# Fitting two helices against FlgC

How do you hold on to a protein surface where greasy and polar side chains sit next to each other? This site on the flagellar basal-body rod protein FlgC is mostly helical, with leucine, methionine and isoleucine among serines and charged residues. A binder has to cover the hydrocarbon without leaving polar groups stranded.

The target sequence: MPSLMNIFDVAGSAMSAQSERLNVTASNLANADSTTGPDGQPYKAKQVVFAVNPLGGARTASGQQVGGVRVTGVVDDPTPMKTTYDPSNPAANSDGYVTMPNVDPVQEMVNMISASRSYQANVETLNTAKNLMLKTLTIGT

The starting design, a 68-residue minibinder: DEEEFKKIFERIMDAMRKKIRKESDKKLRKIYLSLYKEFFNNFKKIMGGDDEDEEEEYDEFVKEMESQ

The predicted pose of the binder on its target:
């Protein structure tokens, strides 16, 4: 029974990490056309930084490190921003160019699919652990 | 936790729908729509297929976009 609590902790931390990844990607997609933010600057894409979250140094029988994944931070995406010629745009400079957010909508959507699949896998893991716990506690079923 | 995930998912779907509606390139819009469908399928698997309101909105949006 002690490893079931570790499974909940690992799956829970992974689900939180994927939810944060989804939030960041959703913000990037929603702001893909945001040329002027509250400070007058174009939106800069964000990315999450992940780290392995070692759960008390536990190891498998093979000696592999047991741990979850967690978000350690959100940083600006270093991808260079693009400019587009659009002189009718209110955010255009004196030359008629607009600085666009460094967001690739296709890549953001692919990232969202990846994050949702990882989240779904952790839900399945939790459901399996829950079912094993219930079967262990249930007598006569 | 599940309710918070559902809110995040709905926010993503709204952002995807808005982006797809704005896209004038018919080829790129089809790519976006394909990705939207795949994302929704993952959501259905996570929620166990019990969210009729989201499925109805999905069906209406897909029908709208495919008619264009």
């Amino acid at each position: 029974m002690p490893s079931l609590m570790n499974i909940f902790d690992v799956a829970g931390s992974a689900m939180s990490a994927q939810s944060e990844r989804l939030n960041v990607t959703a913000s990037n997609l929603a702001n893909a056309d945001s040329t002027t933010g509250p400070d007058g600057q174009p939106y800069k894409a964000k990315q999450v930084v992940f780290a392995v979250n070692p759960l008390g140094g536990a190891r498998t029988a093979s000696g592999q490190q047991v741990g979850g994944v967690r978000v350690t931070g959100v940083v600006d995406d270093p991808t260079p921003m693009k400019t587009t010629y659009d002189p009718s745009n209110p955010a255009a400079n004196s030359d008629g160019y607009v600085t666009m957010p460094n967001v690739d909508p296709v890549q953001e959507m692919v990232n969202m699919i990846s994050a949702s699949r990882s989240y779904q896998a952790n839900v399945e893991t939790l459901n399996t652990a829950k079912n094993l716990m219930l079967k262990t506690l249930t007598i006569g079923t | 936790d599940e309710e918070e995930f559902k809110k995040i998912f709905e926010r993503i779907m709204d952002a995807m729908r808005k982006k797809i509606r704005k896209e004038s390139d018919k080829k790129l819009r089809k790519i976006y729509l394909s990705l939207y469908k795949e994302f929704f399928n993952n959501f259905k698997k996570i929620m166990g297929g019990d969210d009729e309101d989201e499925e109805e909105e999905y069906d209406e949006f897909v029908k709208e976009m495919e008619s264009q």

Every structure here is a prediction, and every binding outcome is inferred from those structures, never measured. Each variant is compared with the baseline, the best design so far. Substitutions always refer to the binder, which meets FlgC through two helices.

## Polar contacts and the end of helix 2

R11Q+N42L changes two hydrogen-bonding residues: R11 in helix 1 bonds to target N23, and N42 in helix 2 to target S116. Predicted affinity decreases, and the complex cannot be modelled with confidence. Leucine cannot form the serine bond and glutamine has less reach than arginine, so either could be responsible.

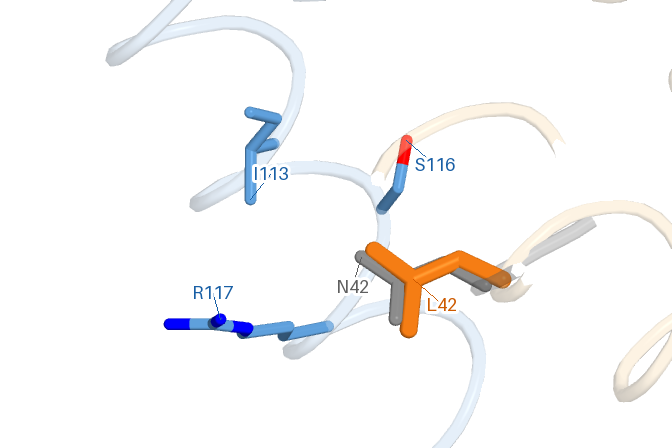
N42L near target I113, S116 and R117, with the old side chain gray, the new one orange and target residues blue. In every panel, a dashed line is a polar contact in that particular model; some don't hold up in repeat predictions, and the text doesn't count them.

R11Q+Y32T pairs the same loss of arginine with a change to Y32, which lies against target P105, V106 and M109. This is a poorer predicted binder, again with an uncertain placement. Threonine probably covers less of that nonpolar patch, though its effect cannot be separated from R11Q.

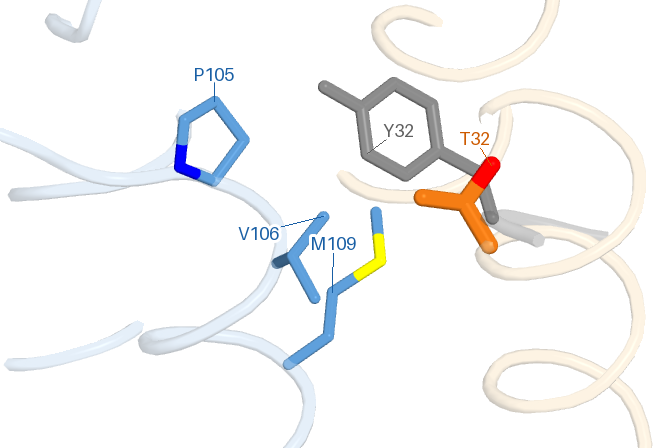
Y32T beside target P105, V106 and M109.

## Along the face of helix 1

I12W replaces an isoleucine nestled among target L22, A26 and M112. The variant scores below the baseline, and no reliable binding mode emerges. An indole ring may simply be too large for this space.

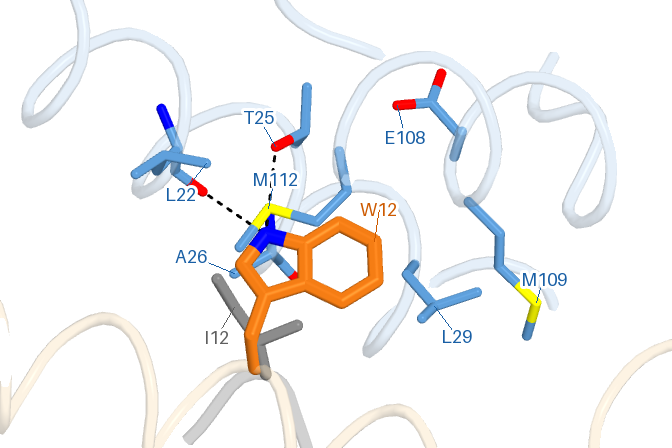
I12W among target L22, A26, L29, M109 and M112.

One turn along, A15F replaces the methyl group resting on target L29 and A30. Predicted affinity falls. There is no trustworthy pose to inspect, but a phenyl ring could plausibly prop the helices apart.

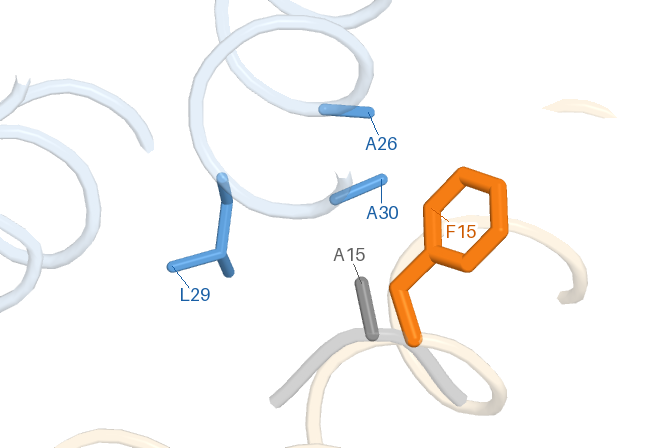
A15F facing target A26, L29 and A30.

K22R swaps a lysine that only grazes target D33. Predicted affinity is essentially unchanged. Arginine forms a salt bridge with D33, but an ion pair at the rim competes with water, which may explain the lack of gain. The starting design remains the baseline.

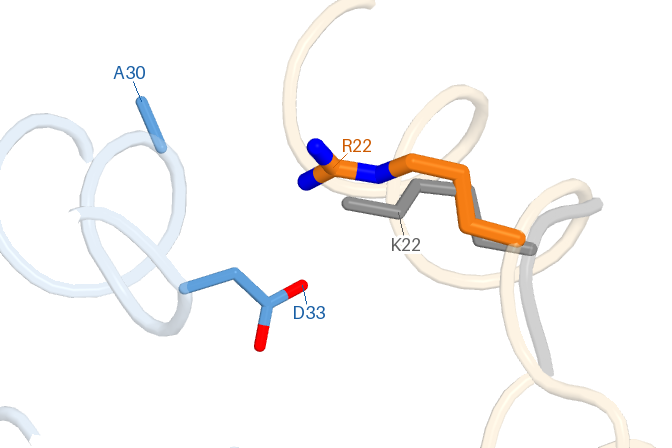
K22R near target A30 and D33.

## Aromatic and polar positions on helix 2

A15P+Y32F alters both the alanine against target L29 and A30 and the tyrosine over target P105, V106 and M109. The result is a poorer predicted binder with no dependable docking. Proline disrupts helical hydrogen bonding and is the likelier culprit, but loss of the tyrosine hydroxyl is not tested alone.

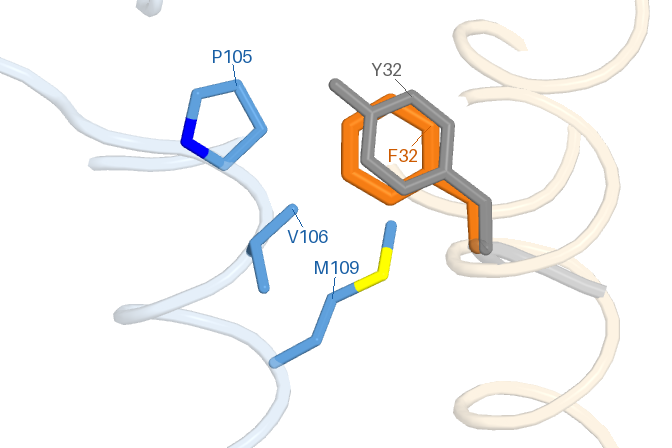
Y32F beside target P105, V106 and M109, with the variant laid onto the earlier design's pose.

F39W enlarges the ring that contacts target M112, I113 and S116. It scores about level with the baseline. Tryptophan keeps those partners and also reaches target L22, so there seems to be room here, with little reward for filling it.

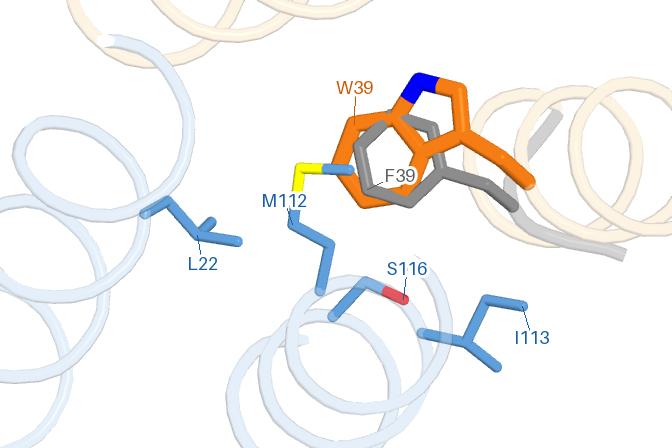
F39W against target L22, M112, I113 and S116.

N42D puts a charge on the residue that hydrogen-bonds to target S116. Predicted affinity decreases, and the binder's position becomes uncertain. Aspartate can still accept a hydrogen bond and target R117 is nearby, so the cause is unclear.

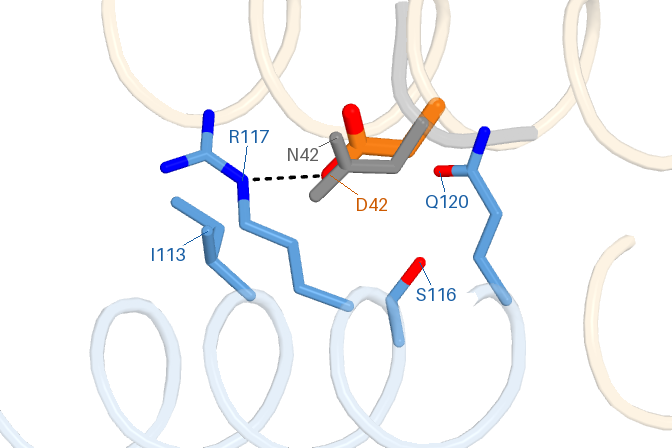
N42D near target I113, S116, R117 and Q120.

Y32K replaces the ring covering target P105, V106 and M109 with a flexible, charged chain. The variant scores below the baseline and yields no convincing complex. Lysine is probably a poor substitute for a broad ring on this nonpolar patch.

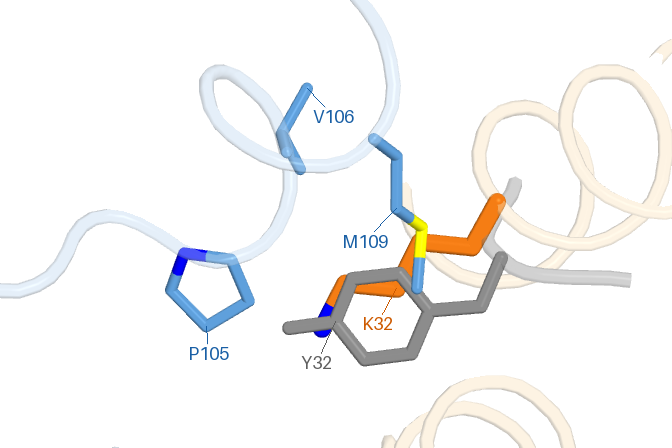
Y32K next to target P105, V106 and M109.

## The middle of the interface and its borders

D1A+I12A trims the terminal aspartate, which brushes target Y119, and the isoleucine among target L22, A26 and M112. Predicted affinity increases greatly, and this becomes the baseline. A12 retains L22 and M112, while binder F5 gains contact with target S19 and binder R11 adds a hydrogen bond to target S27. A1 still only brushes Y119. A smaller residue at 12 may let helix 1 settle closer, consistent with the tryptophan result, although neither substitution is isolated.

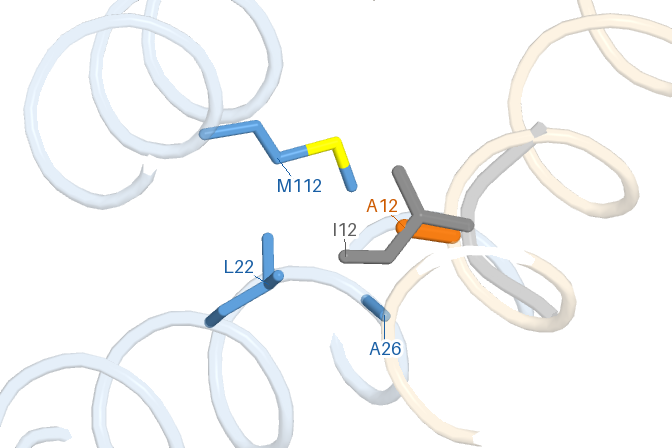
I12A among target L22, A26 and M112.

R11Y replaces the arginine now bonded to both target N23 and S27. Predicted affinity holds steady. Tyrosine loses N23, keeps a hydrogen bond to S27 and lies against A26 and S27, apparently an even trade. Arginine stays.

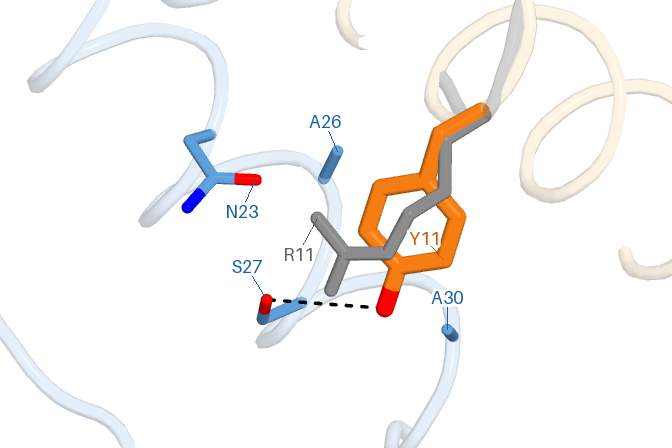
R11Y beside target N23, A26, S27 and A30.

N42D+K45L changes the hydrogen-bond partner of target S116 and the lysine resting on target Q120. The variant scores about the same and is not kept. D42 preserves the serine bond and adds a salt bridge to target R117, while L45 hardly reaches Q120. Aspartate is thus tolerated here, unlike before, perhaps because of the new baseline or the accompanying leucine.

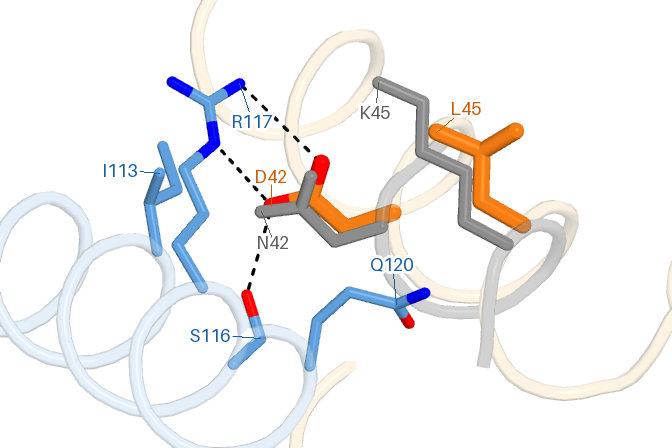
N42D and K45L near target I113, S116, R117 and Q120.

D14S+A15V changes an aspartate with no consistent target partner and the alanine against target L29 and A30. Predicted affinity barely moves, so the baseline stands. S14 also has no steady partner, and V15 keeps both neighbors, but binder A12 loses target M112 and binder M16 loses target L29. Position 15 seems to accept a modest increase in size.

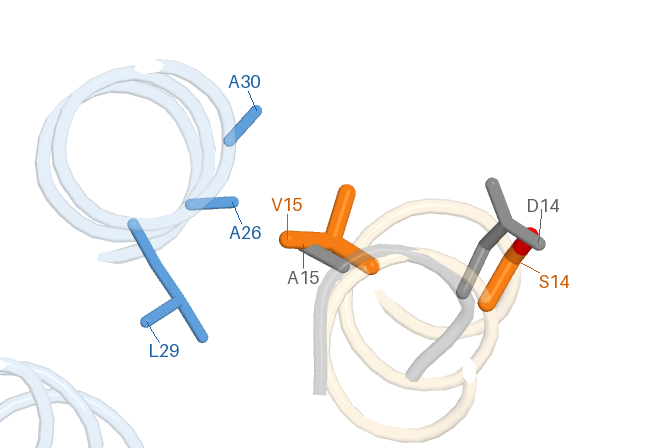
A15V and D14S, with target A26, L29 and A30.

## Around target L22 and M112

I8Q+M16L replaces the isoleucine against target S19, L22 and N23 and the methionine against target L29, M109 and M112. This is a much poorer predicted binder. Q8 loses S19, L16 keeps the methionine's partners, and binder K19 loses target M109. These small shifts hardly explain so large a drop. Burying an amide beside L22, or fitting a branched chain where a flexible one sat, could each be costly.

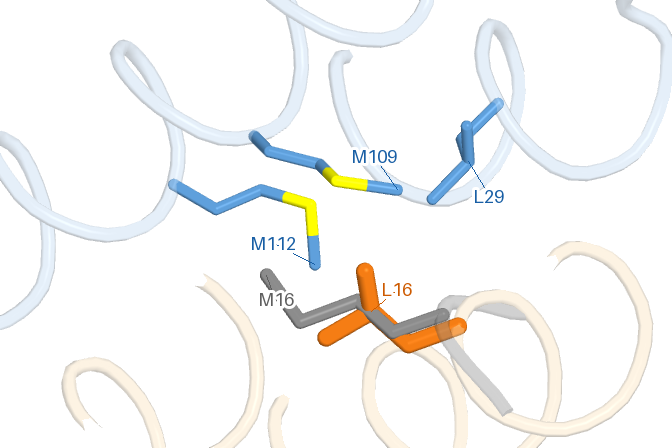
M16L against target L29, M109 and M112.

F9Y+F39H makes two rings more polar. Both touch target L22 and S116, and F39 also meets M112 and I113. Predicted affinity decreases. Y9 gains a hydrogen bond to S116 and H39 one to the backbone of target M109, but H39 and binder A12 both lose L22, and binder R11 loses its S27 bond. The new bonds apparently fail to repay the disturbed packing.

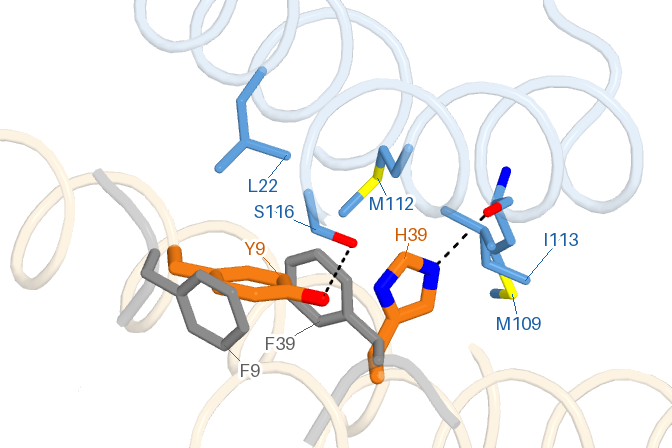
F39H and F9Y among target L22, M109, M112, I113 and S116.

R11H+F39D changes the arginine bonded to target N23 and S27 and the phenylalanine over target L22, M112, I113 and S116. It scores below the baseline. H11 makes neither bond and only skims target A26. D39 is modelled with a hydrogen bond to the I113 backbone but loses L22 and S116. Placing a carboxylate among hydrophobic residues is probably expensive, though the lost arginine bonds may matter too.

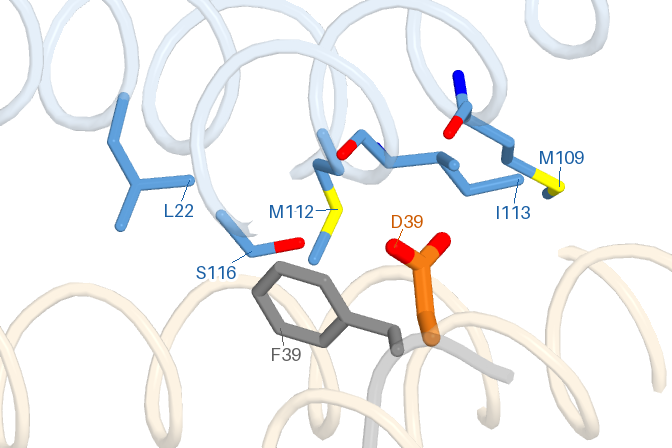
F39D among target L22, M109, M112, I113 and S116.

## The two ends of helix 1

F5D replaces a ring touching target S19, L22 and Y119 with a short acid. Predicted affinity increases, giving a new baseline. D5 hydrogen-bonds to S19 and Y119 and stays against the tyrosine, while binder F9 gains contact with Y119 as well. Unlike position 39, this spot offers two side-chain hydroxyls, which likely suit a carboxylate.

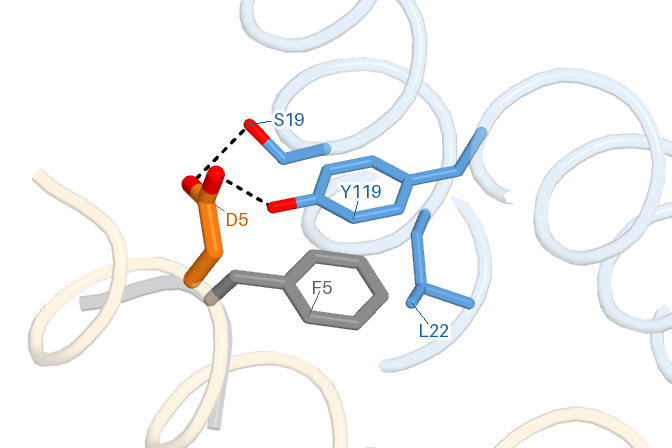
F5D beside target S19, L22 and Y119.

A1S+K19Y changes a terminal alanine with no lasting target contact and a lysine that lies along target L29, P105 and M109 while forming a salt bridge with D33. The variant is a better predicted binder and becomes the baseline. Y19 gives up the salt bridge, keeps the nonpolar partners and adds target A32. S1 makes no steady contact, so the ring's coverage is the likelier explanation, although it is not tested alone.

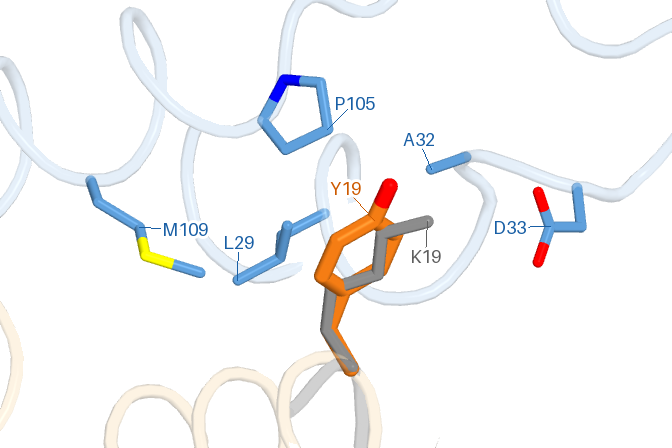
K19Y near target L29, A32, D33, P105 and M109.

Y19I replaces that ring, which spans target L29, A32, P105 and M109. It scores about even with the baseline and is not carried forward. Isoleucine keeps only L29 and M109, suggesting that nonpolar contact with these residues matters more than aromaticity.

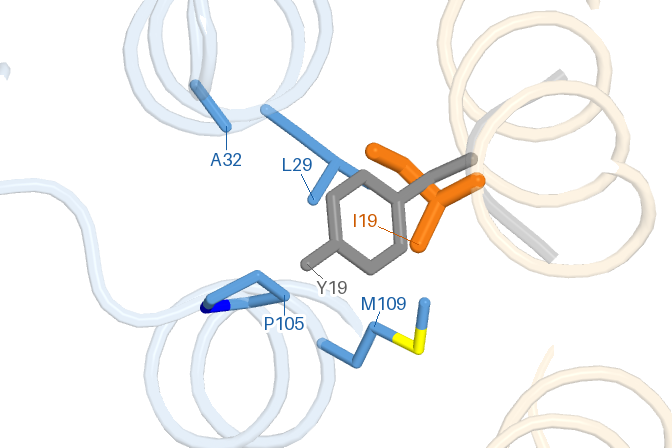
Y19I near target L29, A32, P105 and M109.

## What FlgC asks of a binder

The best design carries D1S+F5D+I12A+K19Y relative to the start. It is a far better predicted binder, with a confidently modelled interface.

Its sequence: SEEEDKKIFERAMDAMRKYIRKESDKKLRKIYLSLYKEFFNNFKKIMGGDDEDEEEEYDEFVKEMESQ

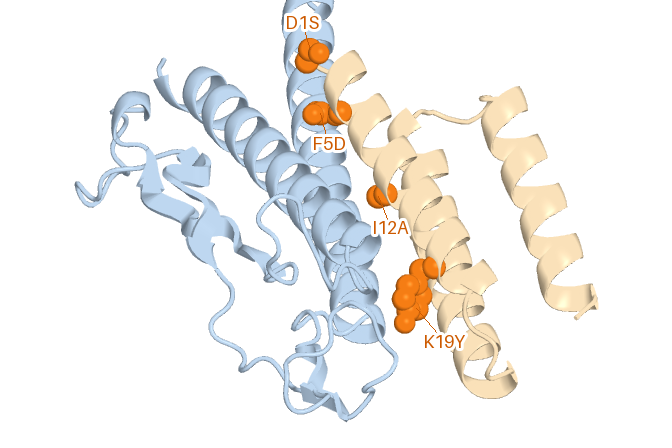
The final complex, with the target pale blue, the binder pale orange and side chains that differ from the start as orange spheres.

The predictions favor a nonpolar center with carefully sized side chains. Binder I8, F9, M16, L35 and F39 cover target L22, L29, M109, M112 and I113. Between them, alanine suits position 12, and alanine or valine suits 15. Position 39 takes phenylalanine or tryptophan, position 19 takes tyrosine or isoleucine, and Y32 covers the patch at target P105 and V106.

Around that center, the models favor polar groups with matching partners: binder D5 with target S19 and Y119, R11 with N23 and S27, and N42 with S116. Tyrosine can stand in at 11. Additional salt bridges at the rim bring no clear predicted gain.

The predictions argue against large rings at 12 or 15 and lysine at 32. With less certainty, because the substitutions come in pairs, they also disfavor proline at 15, polar residues at 39 and the combination I8Q+M16L.